The target is a TraR/DksA family transcriptional regulator from Desulfoluna, possibly one domain of it: MTPQQRRELKTHIESELALLKEELAATEGNTKPAVTPDSAIGRISRVEAMQSRHIGEASARARKARIGRLELALASIDDEDYGLCVACEEPIPLARLRLIPEATHCVACAADLEA

The starting design is a helical minibinder of 81 residues: MSERAKELIEEIERLMREVEELRQKLSGDERAARKAQNILRWAERMKEEAIRIARKGEIENAERYMEIIIRVLRLYVRAFQ

Predicted starting complex, target first:
């Protein structure tokens, strides 16, 4: 992996983390009351909040899990072995890392774990 | 360090011992044994990183890292049996 490719992946991880953290904060903040008094129809908002809460909890859990994986990747990005499968030490294809920079396994080893 | 973080570290260490025992049983399968050794090295390094994060006061982030390590180790314990 070239130093330029490493910098591009690092920037991508940082951007993805920022986006996911904003989305998580917005989801956890959806219980904030409306800040303007002209939102007088609070009962409709309550029904929408109940329906959204179930979906939001599962989505928040998934976001937290991905944030953790991305933070681990960011802490490791400058390691010489970043981009190597942790199981077999073969290079993870750059195309895979561009889609999933938090990947720790090549496709073959990842498939073995899912079997 | 929180009580939960201590429990998570103990679980990581227990799982690493279990993977080491499985690695020794795989001595006739060099590829599988090498994968087990690689996972143990990875887990040790990531455990040290999680402890470093906890020492900075980022306890929730550290516990999240520890849970990721545990999940991976459990997958390998199942895969090597």
């Amino acid at each position: 992996m070239t130093p330029q490719q490493r910098r591009e992946l690092k920037t991508h991880i940082e951007s993805e983390l920022a986006l996911l953290k904003e989305e998580l904060a917005a989801t956890e903040g959806n219980t904030k009351p409306a800040v303007t008094p002209d939102s007088a129809i609070g009962r409709i908002s309550r029904v929408e909040a109940m329906q959204s809460r179930h979906i939001g909890e599962a989505s928040a859990r998934a976001r937290k899990a991905r944030i953790g994986r991305l933070e681990l990747a960011l802490a490791s990005i400058d390691d010489e072995d970043y981009g190597l499968c942790v199981a077999c030490e073969e290079p993870i294809p750059l195309a895979r890392l561009r889609l999933i920079p938090e990947a720790t396994h090549c496709v073959a080893c990842a498939a073995d774990l899912e079997a | 360090m929180s009580e939960r973080a201590k429990e998570l570290i103990e679980e990581i260490e227990r799982l690493m011992r279990e993977v080491e025992e499985l690695r020794q049983k795989l001595s006739g399968d060099e590829r599988a044994a090498r994968k087990a050794q690689n996972i143990l090295r990875w887990a040790e390094r990531m455990k040290e990183e999680a402890i470093r994060i906890a020492r900075k006061g980022e306890i929730e982030n550290a516990e999240r890292y520890m849970e990721i390590i545990i999940r991976v180790l459990r997958l390998y314990v199942r895969a090597f049996q």

The site combines a helical stretch of the target, including Gly68, Arg69, Glu71, Leu72 and Ala75, with loops carrying the acidic Asp79, Asp81 and Glu89, the nonpolar Val86 and Ala87, and His105. Another target helix contributes Leu113. Every structure here, and every gain, loss or tie, is computed rather than measured. Each trial makes a swap in the incumbent, the best binder so far.

Trial 1. Under Y65H, predicted binding to the target is essentially unaffected. Neither tyrosine nor histidine at this position on binder helix 3 gives a reliable model of the complex, so there are no contacts to compare. The start remains the incumbent.

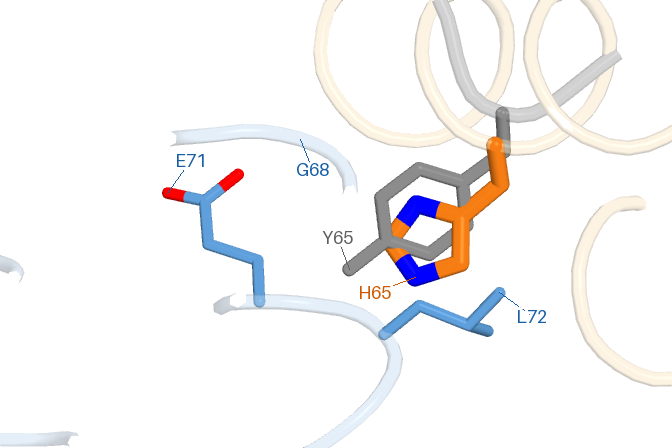
Y65H near target Gly68, Glu71 and Leu72, with the old side chain in gray, the new one in orange and target residues in blue. Each close-up shows one of several predicted models, with close polar atoms joined by dashes; the text counts only contacts that most of the models share.

Trial 2. With N38G, the binder likely ranks below the incumbent. Neither version docks convincingly, so contacts offer no explanation. Glycine makes a backbone more flexible and may loosen binder helix 2, where this residue sits.

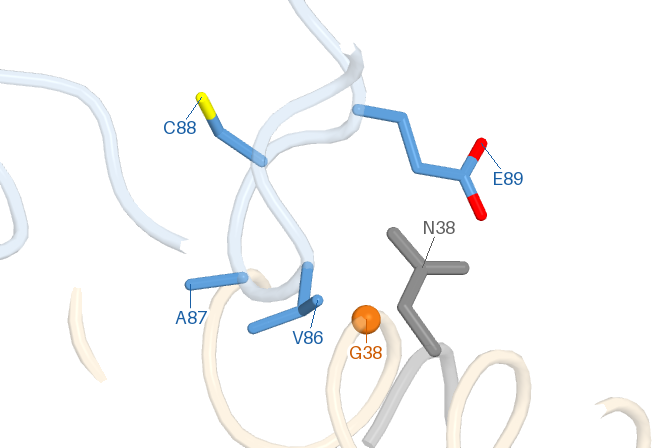
N38G beside target Val86, Ala87, Cys88 and Glu89.

Trial 3. The binder bearing E49K is predicted to engage the target far more tightly than the incumbent does. With Glu49 on helix 2, the binder has no well-defined placement. With Lys49 it has one, in which the lysine forms a salt bridge with target Asp79 and a hydrogen bond to the backbone of target Ala75. Reversing the charge plausibly turns repulsion between two acids into attraction. The E49K design becomes the incumbent.

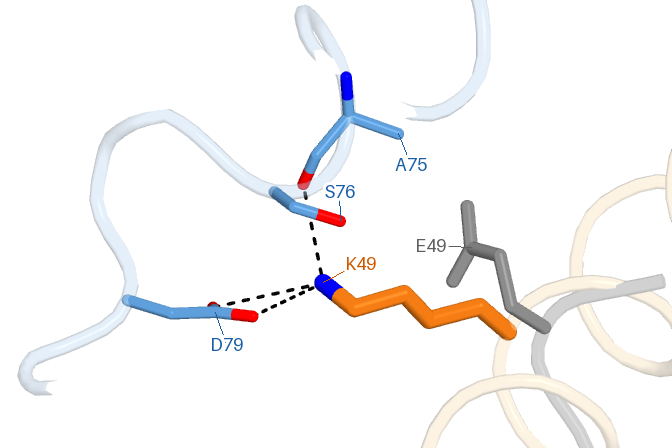
E49K with target Ala75, Ser76 and Asp79.

Trial 4. The computed effect of N38R on binding is strongly detrimental. In the incumbent, binder Asn38 hydrogen-bonds to the backbone of target Ala87 and rests against target Glu89. With arginine, the complex can no longer be modelled reliably. A short amide may fit this loop better than a long, charged side chain.

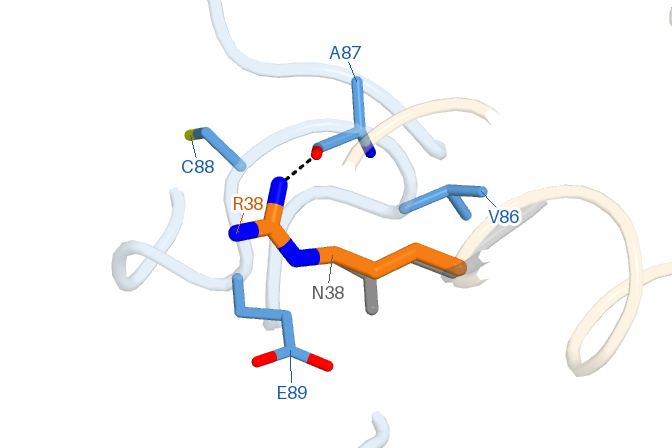
N38R alongside the target loop from Val86 to Glu89.

Trial 5. With I39V, predicted binding comes out about equal to the incumbent's. Ile39, on binder helix 2, lies against target Val86 and Ala87, while valine reaches only Val86. Elsewhere, binder Arg71 comes near the similarly charged target Arg69. Removing one carbon makes little net difference, and the swap is not kept.

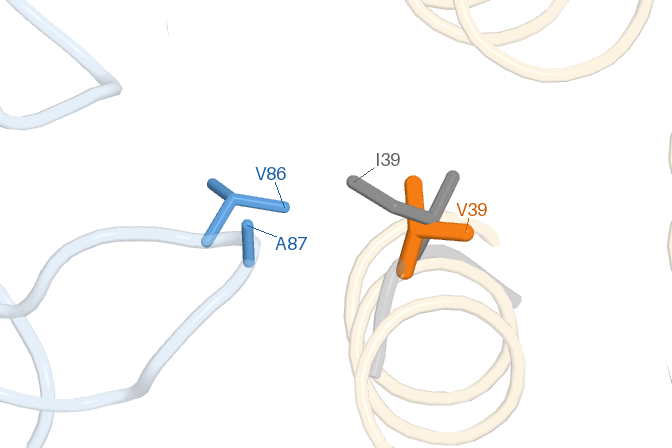
I39V next to target Val86 and Ala87.

Trial 6. Under N38Y, modelled binding to the target is much worse. The binder gives up the asparagine that contacts target Ala87 and Glu89, and its placement again becomes uncertain. An aromatic ring is probably too bulky to stand in for an amide so close to the target backbone.

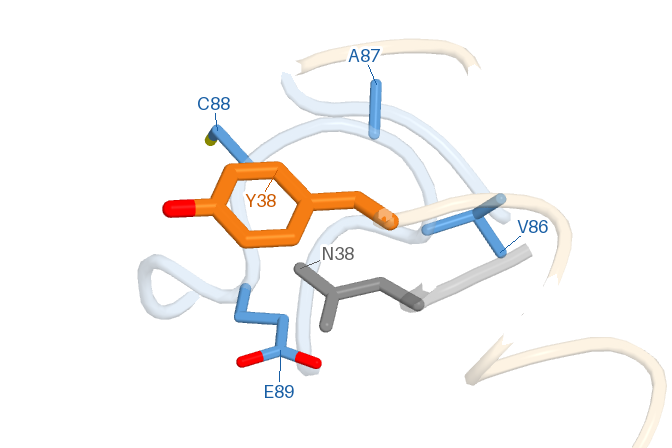
N38Y with target Val86, Ala87, Cys88 and Glu89.

Trial 7. With L75A, the binder likely ranks alongside the incumbent. Leu75, on binder helix 3, leans on target Leu113, which alanine only grazes. This hydrophobic contact appears dispensable, but a tie leaves the incumbent in place.

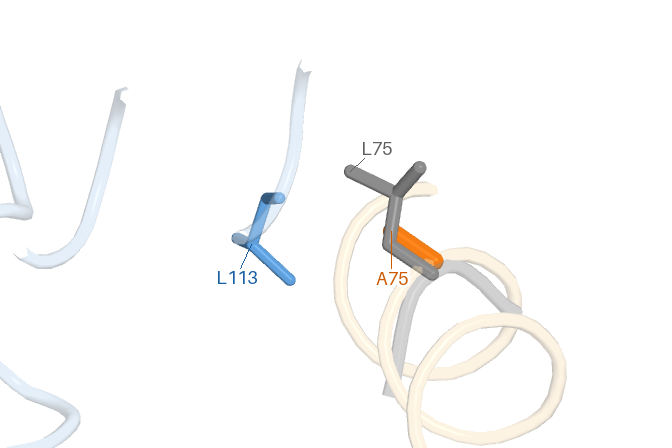
L75A near target Leu113.

Trial 8. The binder bearing I39A is expected to engage the target much more tightly than the incumbent does. Where isoleucine meets target Val86 and Ala87, alanine just brushes Val86. Contacts also shift on binder helix 3: Ala79 replaces Leu75 against target Leu113, and Arg71 approaches target Arg69. One reading is that a very small side chain lets the whole binder seat better, whereas valine is still too large. The incumbent now carries E49K+I39A.

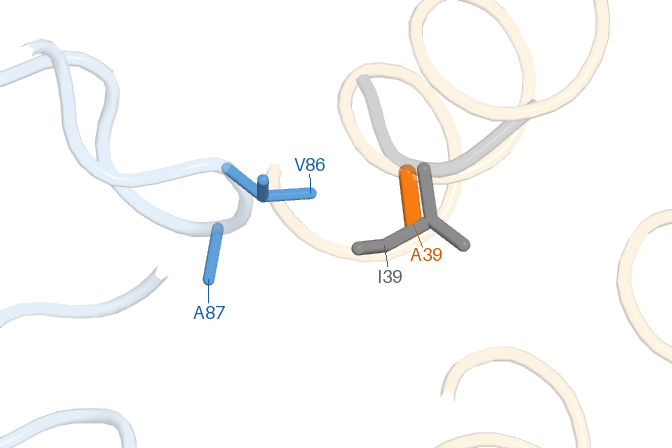
I39A beside target Val86 and Ala87.

Trial 9. The predicted effect of A39L on binding is severely detrimental. Leucine touches target Val86 as lightly as alanine does, and binder Ala79 loses its contact with target Leu113. This fits the idea that bulk here props the surfaces apart, so alanine stays.

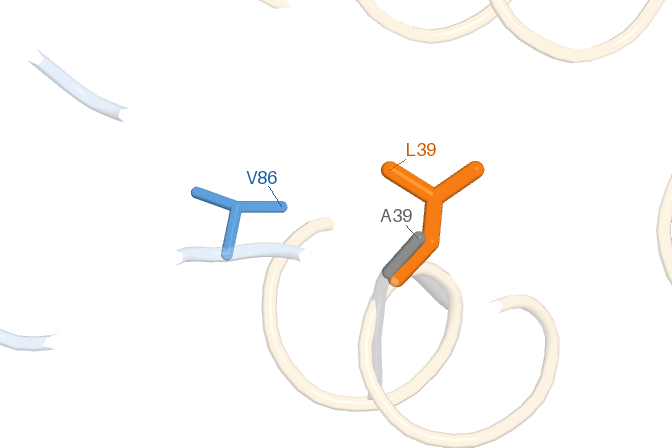
A39L next to target Val86.

Trial 10. With R45P, computed binding comes out roughly level with the incumbent's. Arg45, on binder helix 2, forms a salt bridge with target Asp81, while proline has no lasting partner. Meanwhile binder Met46 gains contact with target Leu72, and binder Tyr76 hydrogen-bonds to the backbone of target Ala87. These gains may offset the lost bridge and the strain proline usually puts on a helix. Arginine is retained.

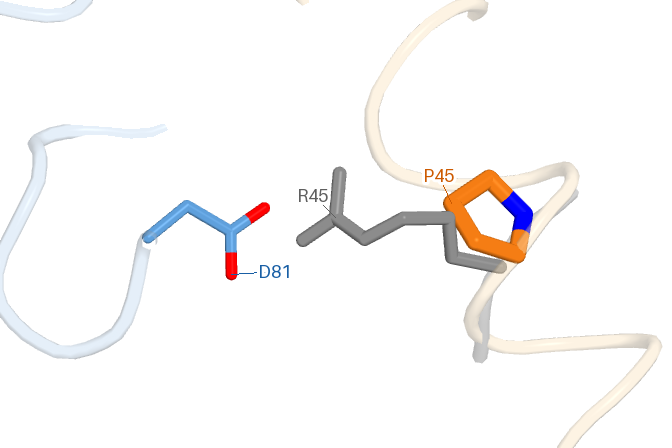
R45P with target Asp81.

Trial 11. Under I68Q, predicted binding to the target is about unchanged. Ile68, on binder helix 3, covers target Gly68, Arg69 and Leu72. Glutamine keeps Gly68 and Leu72, while binder Arg71 settles against target Arg69 and binder Tyr65 lets go of target Glu71. The position seems to tolerate a polar side chain, though the swap is not adopted.

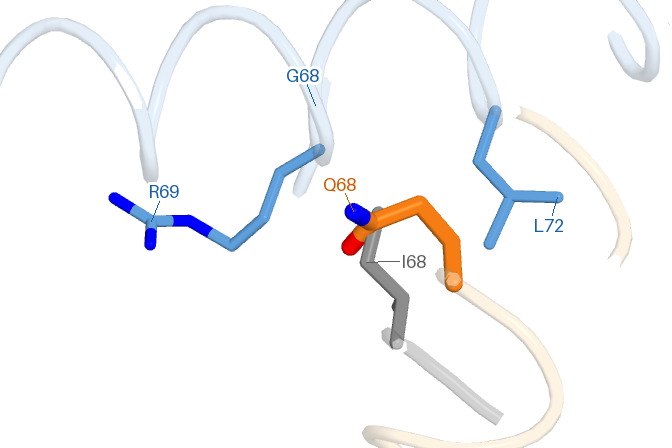
I68Q near target Gly68, Arg69 and Leu72.

Trial 12. With I68L, the binder likely ranks level with the incumbent. Leucine holds on to target Leu72 and trades target Gly68 and Arg69 for Thr104. Binder Tyr65 again loses target Glu71, but binder Arg71 moves away from the positive charge of target Arg69. These changes may cancel, and isoleucine stays.

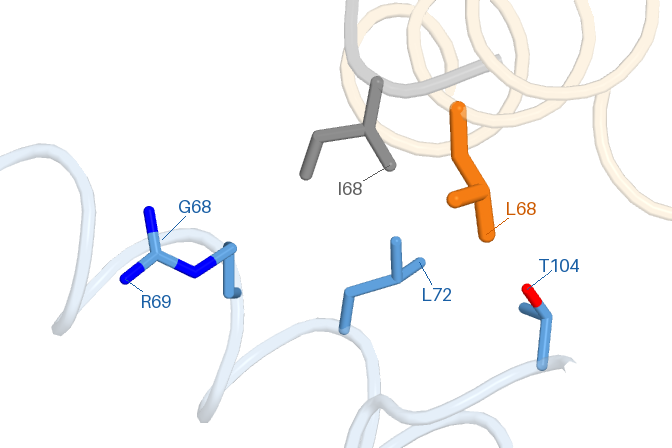
I68L among target Gly68, Arg69, Leu72 and Thr104.

Trial 13. The binder bearing Y76F is predicted to engage the target far less tightly than the incumbent does. Tyr76, on binder helix 3, nestles against target Ala87, His105 and Leu113 and hydrogen-bonds to His105. Phenylalanine keeps only a faint contact with Leu113. The two side chains differ by just a hydroxyl, which suggests that the hydrogen bond holds the ring in position to pack.

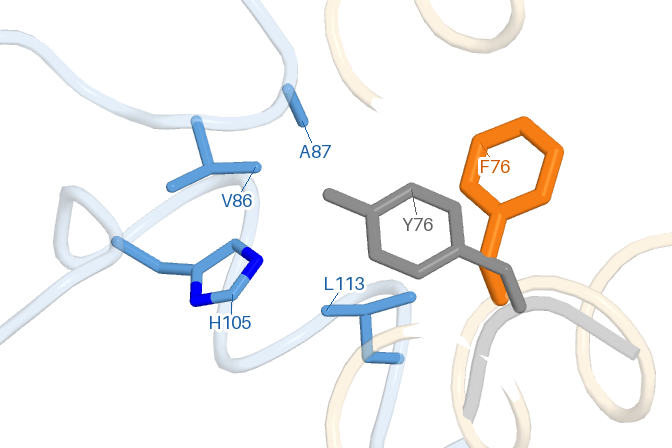
Y76F with target Val86, Ala87, His105 and Leu113.

Trial 14. The modelled effect of N38R on binding, now in the E49K+I39A background, is again strongly detrimental. Arginine preserves both of asparagine's contacts, with target Ala87 and Glu89, and even adds a salt bridge to Glu89. However, binder Tyr65 loses target Glu71, and binder Ile68 loses target Gly68. Accommodating the longer side chain may displace binder helix 3, so a new salt bridge has to be weighed against the whole interface.

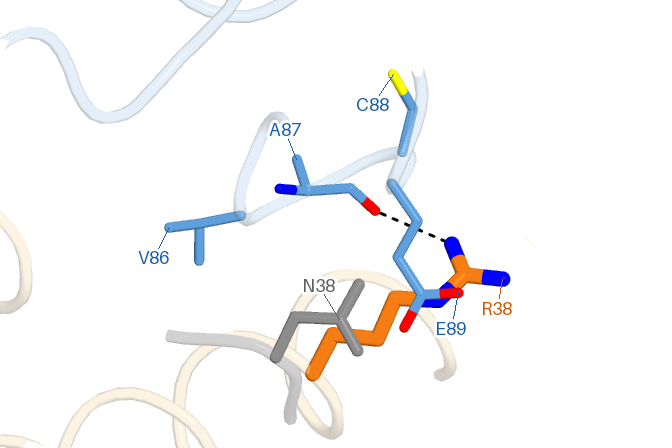
N38R near target Val86, Ala87, Cys88 and Glu89.

Trial 15. With Y65I, predicted binding comes out far stronger than for the incumbent. Binder Tyr65 contacts target Glu71, Leu72 and Ala75 and hydrogen-bonds to the Glu71 backbone. Isoleucine keeps only the packing against Glu71 and Leu72, and binder Tyr76 slips off target Ala87. In return, binder Trp42 and Met46 reach target Leu72, and binder Asn61 meets target Glu71. A compact aliphatic side chain seems to let a hydrophobic cluster close around that leucine. The incumbent becomes E49K+I39A+Y65I.

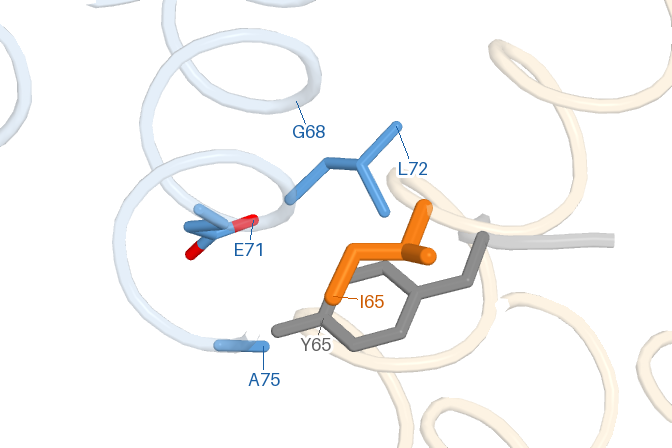
Y65I beside target Gly68, Glu71, Leu72 and Ala75.

Trial 16. Under Y76V, computed binding to the target is worse. Valine loses the tyrosine's hydrogen bond and packing with target His105 and scarcely reaches target Leu113, which also parts from binder Ala79. Like phenylalanine, valine has no hydroxyl, which supports an anchoring role for that group.

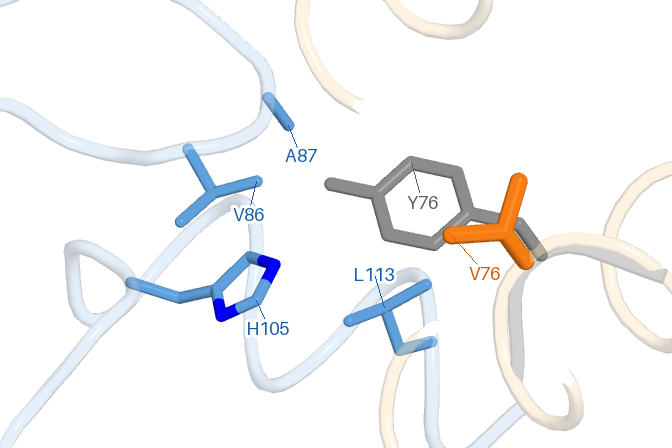
Y76V near target Val86, Ala87, His105 and Leu113.

Trial 17. With A39K, the binder likely ranks far below the incumbent. Alanine sits lightly against target Val86, whereas the lysine variant finds no dependable docking position. As with leucine, size is a probable cause, and placing a charge beside a nonpolar side chain may add to the cost.

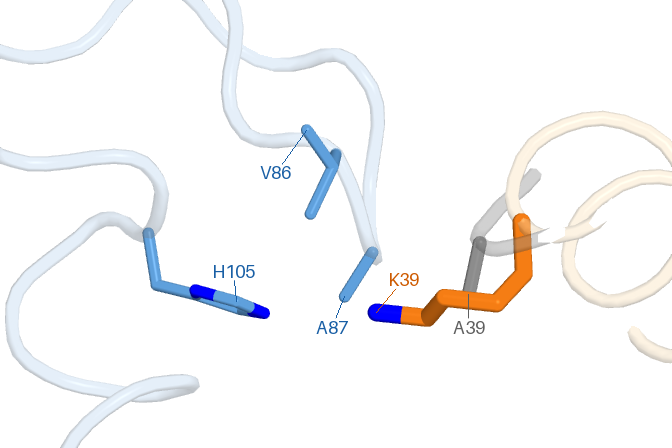
A39K with target Val86, Ala87 and His105.

Trial 18. The binder bearing I68A is expected to engage the target about as tightly as the incumbent does. Binder Ile68 now spans target Ala65, Gly68, Arg69 and Leu72, while alanine meets only Arg69. The contacts do not explain why this loss costs so little, but the tie agrees with those for glutamine and leucine. Isoleucine remains.

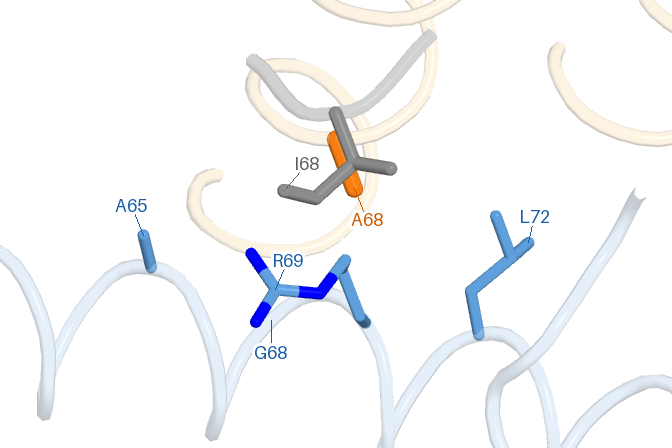
I68A alongside target Ala65, Gly68, Arg69 and Leu72.

Trial 19. The predicted effect of W42L on binding is strongly detrimental. Trp42, on binder helix 2, bridges target Leu72 and Val86. Leucine reaches only Val86, and binder Tyr76 no longer packs against target His105. The broad indole ring appears to span the gap between the target's helix and loop in a way leucine cannot, so tryptophan stays.

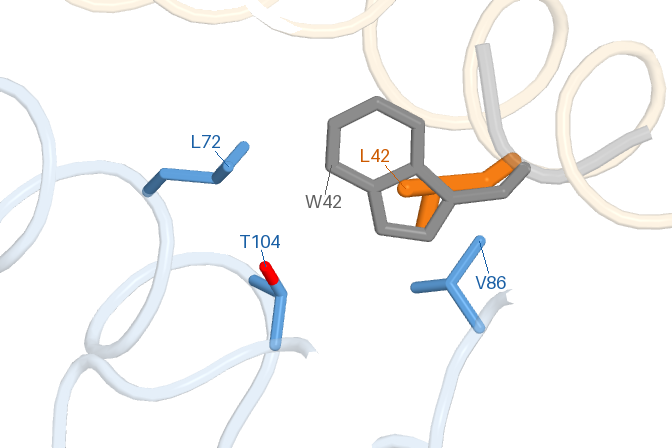
W42L among target Leu72, Val86 and Thr104.

The best design overall carries E49K+I39A+Y65I, has a confidently modelled interface, and is predicted to bind far better than the start: MSERAKELIEEIERLMREVEELRQKLSGDERAARKAQNALRWAERMKEKAIRIARKGEIENAERIMEIIIRVLRLYVRAFQ

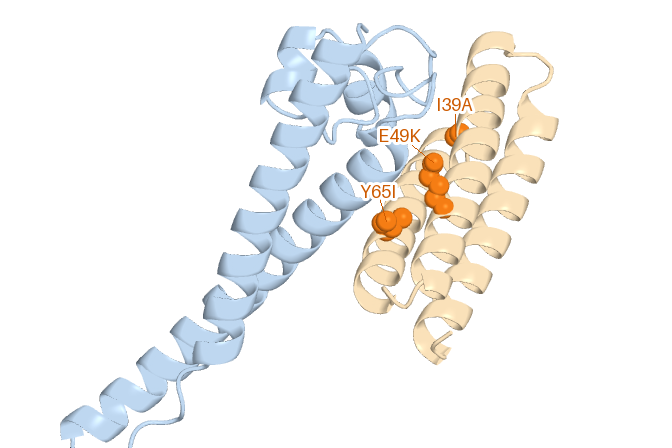
The whole final complex, with the target in pale blue, the binder in pale orange and the side chains of E49K+I39A+Y65I as orange spheres.

Against this target, the predictions favor a hydrophobic center with polar anchors around it. The center is target Leu72, met by a broad tryptophan at binder position 42, a compact isoleucine at 65 and methionine at 46. The anchors are binder Lys49 for target Asp79 and the Ala75 backbone, binder Asn38 for the backbone of target Ala87, and binder Tyr76, with its hydroxyl, for target His105. Binder position 39, facing target Val86, does best with a side chain as small as alanine. Binder positions 45, 68 and 75 tolerate the swaps tried, so contact alone does not make a residue important.

On the binder, the predictions argue against an acid at 49, long side chains at 39, glycine or bulky residues at 38, tyrosine in place of isoleucine at 65, shrinking Trp42 to leucine, and removing the hydroxyl at 76.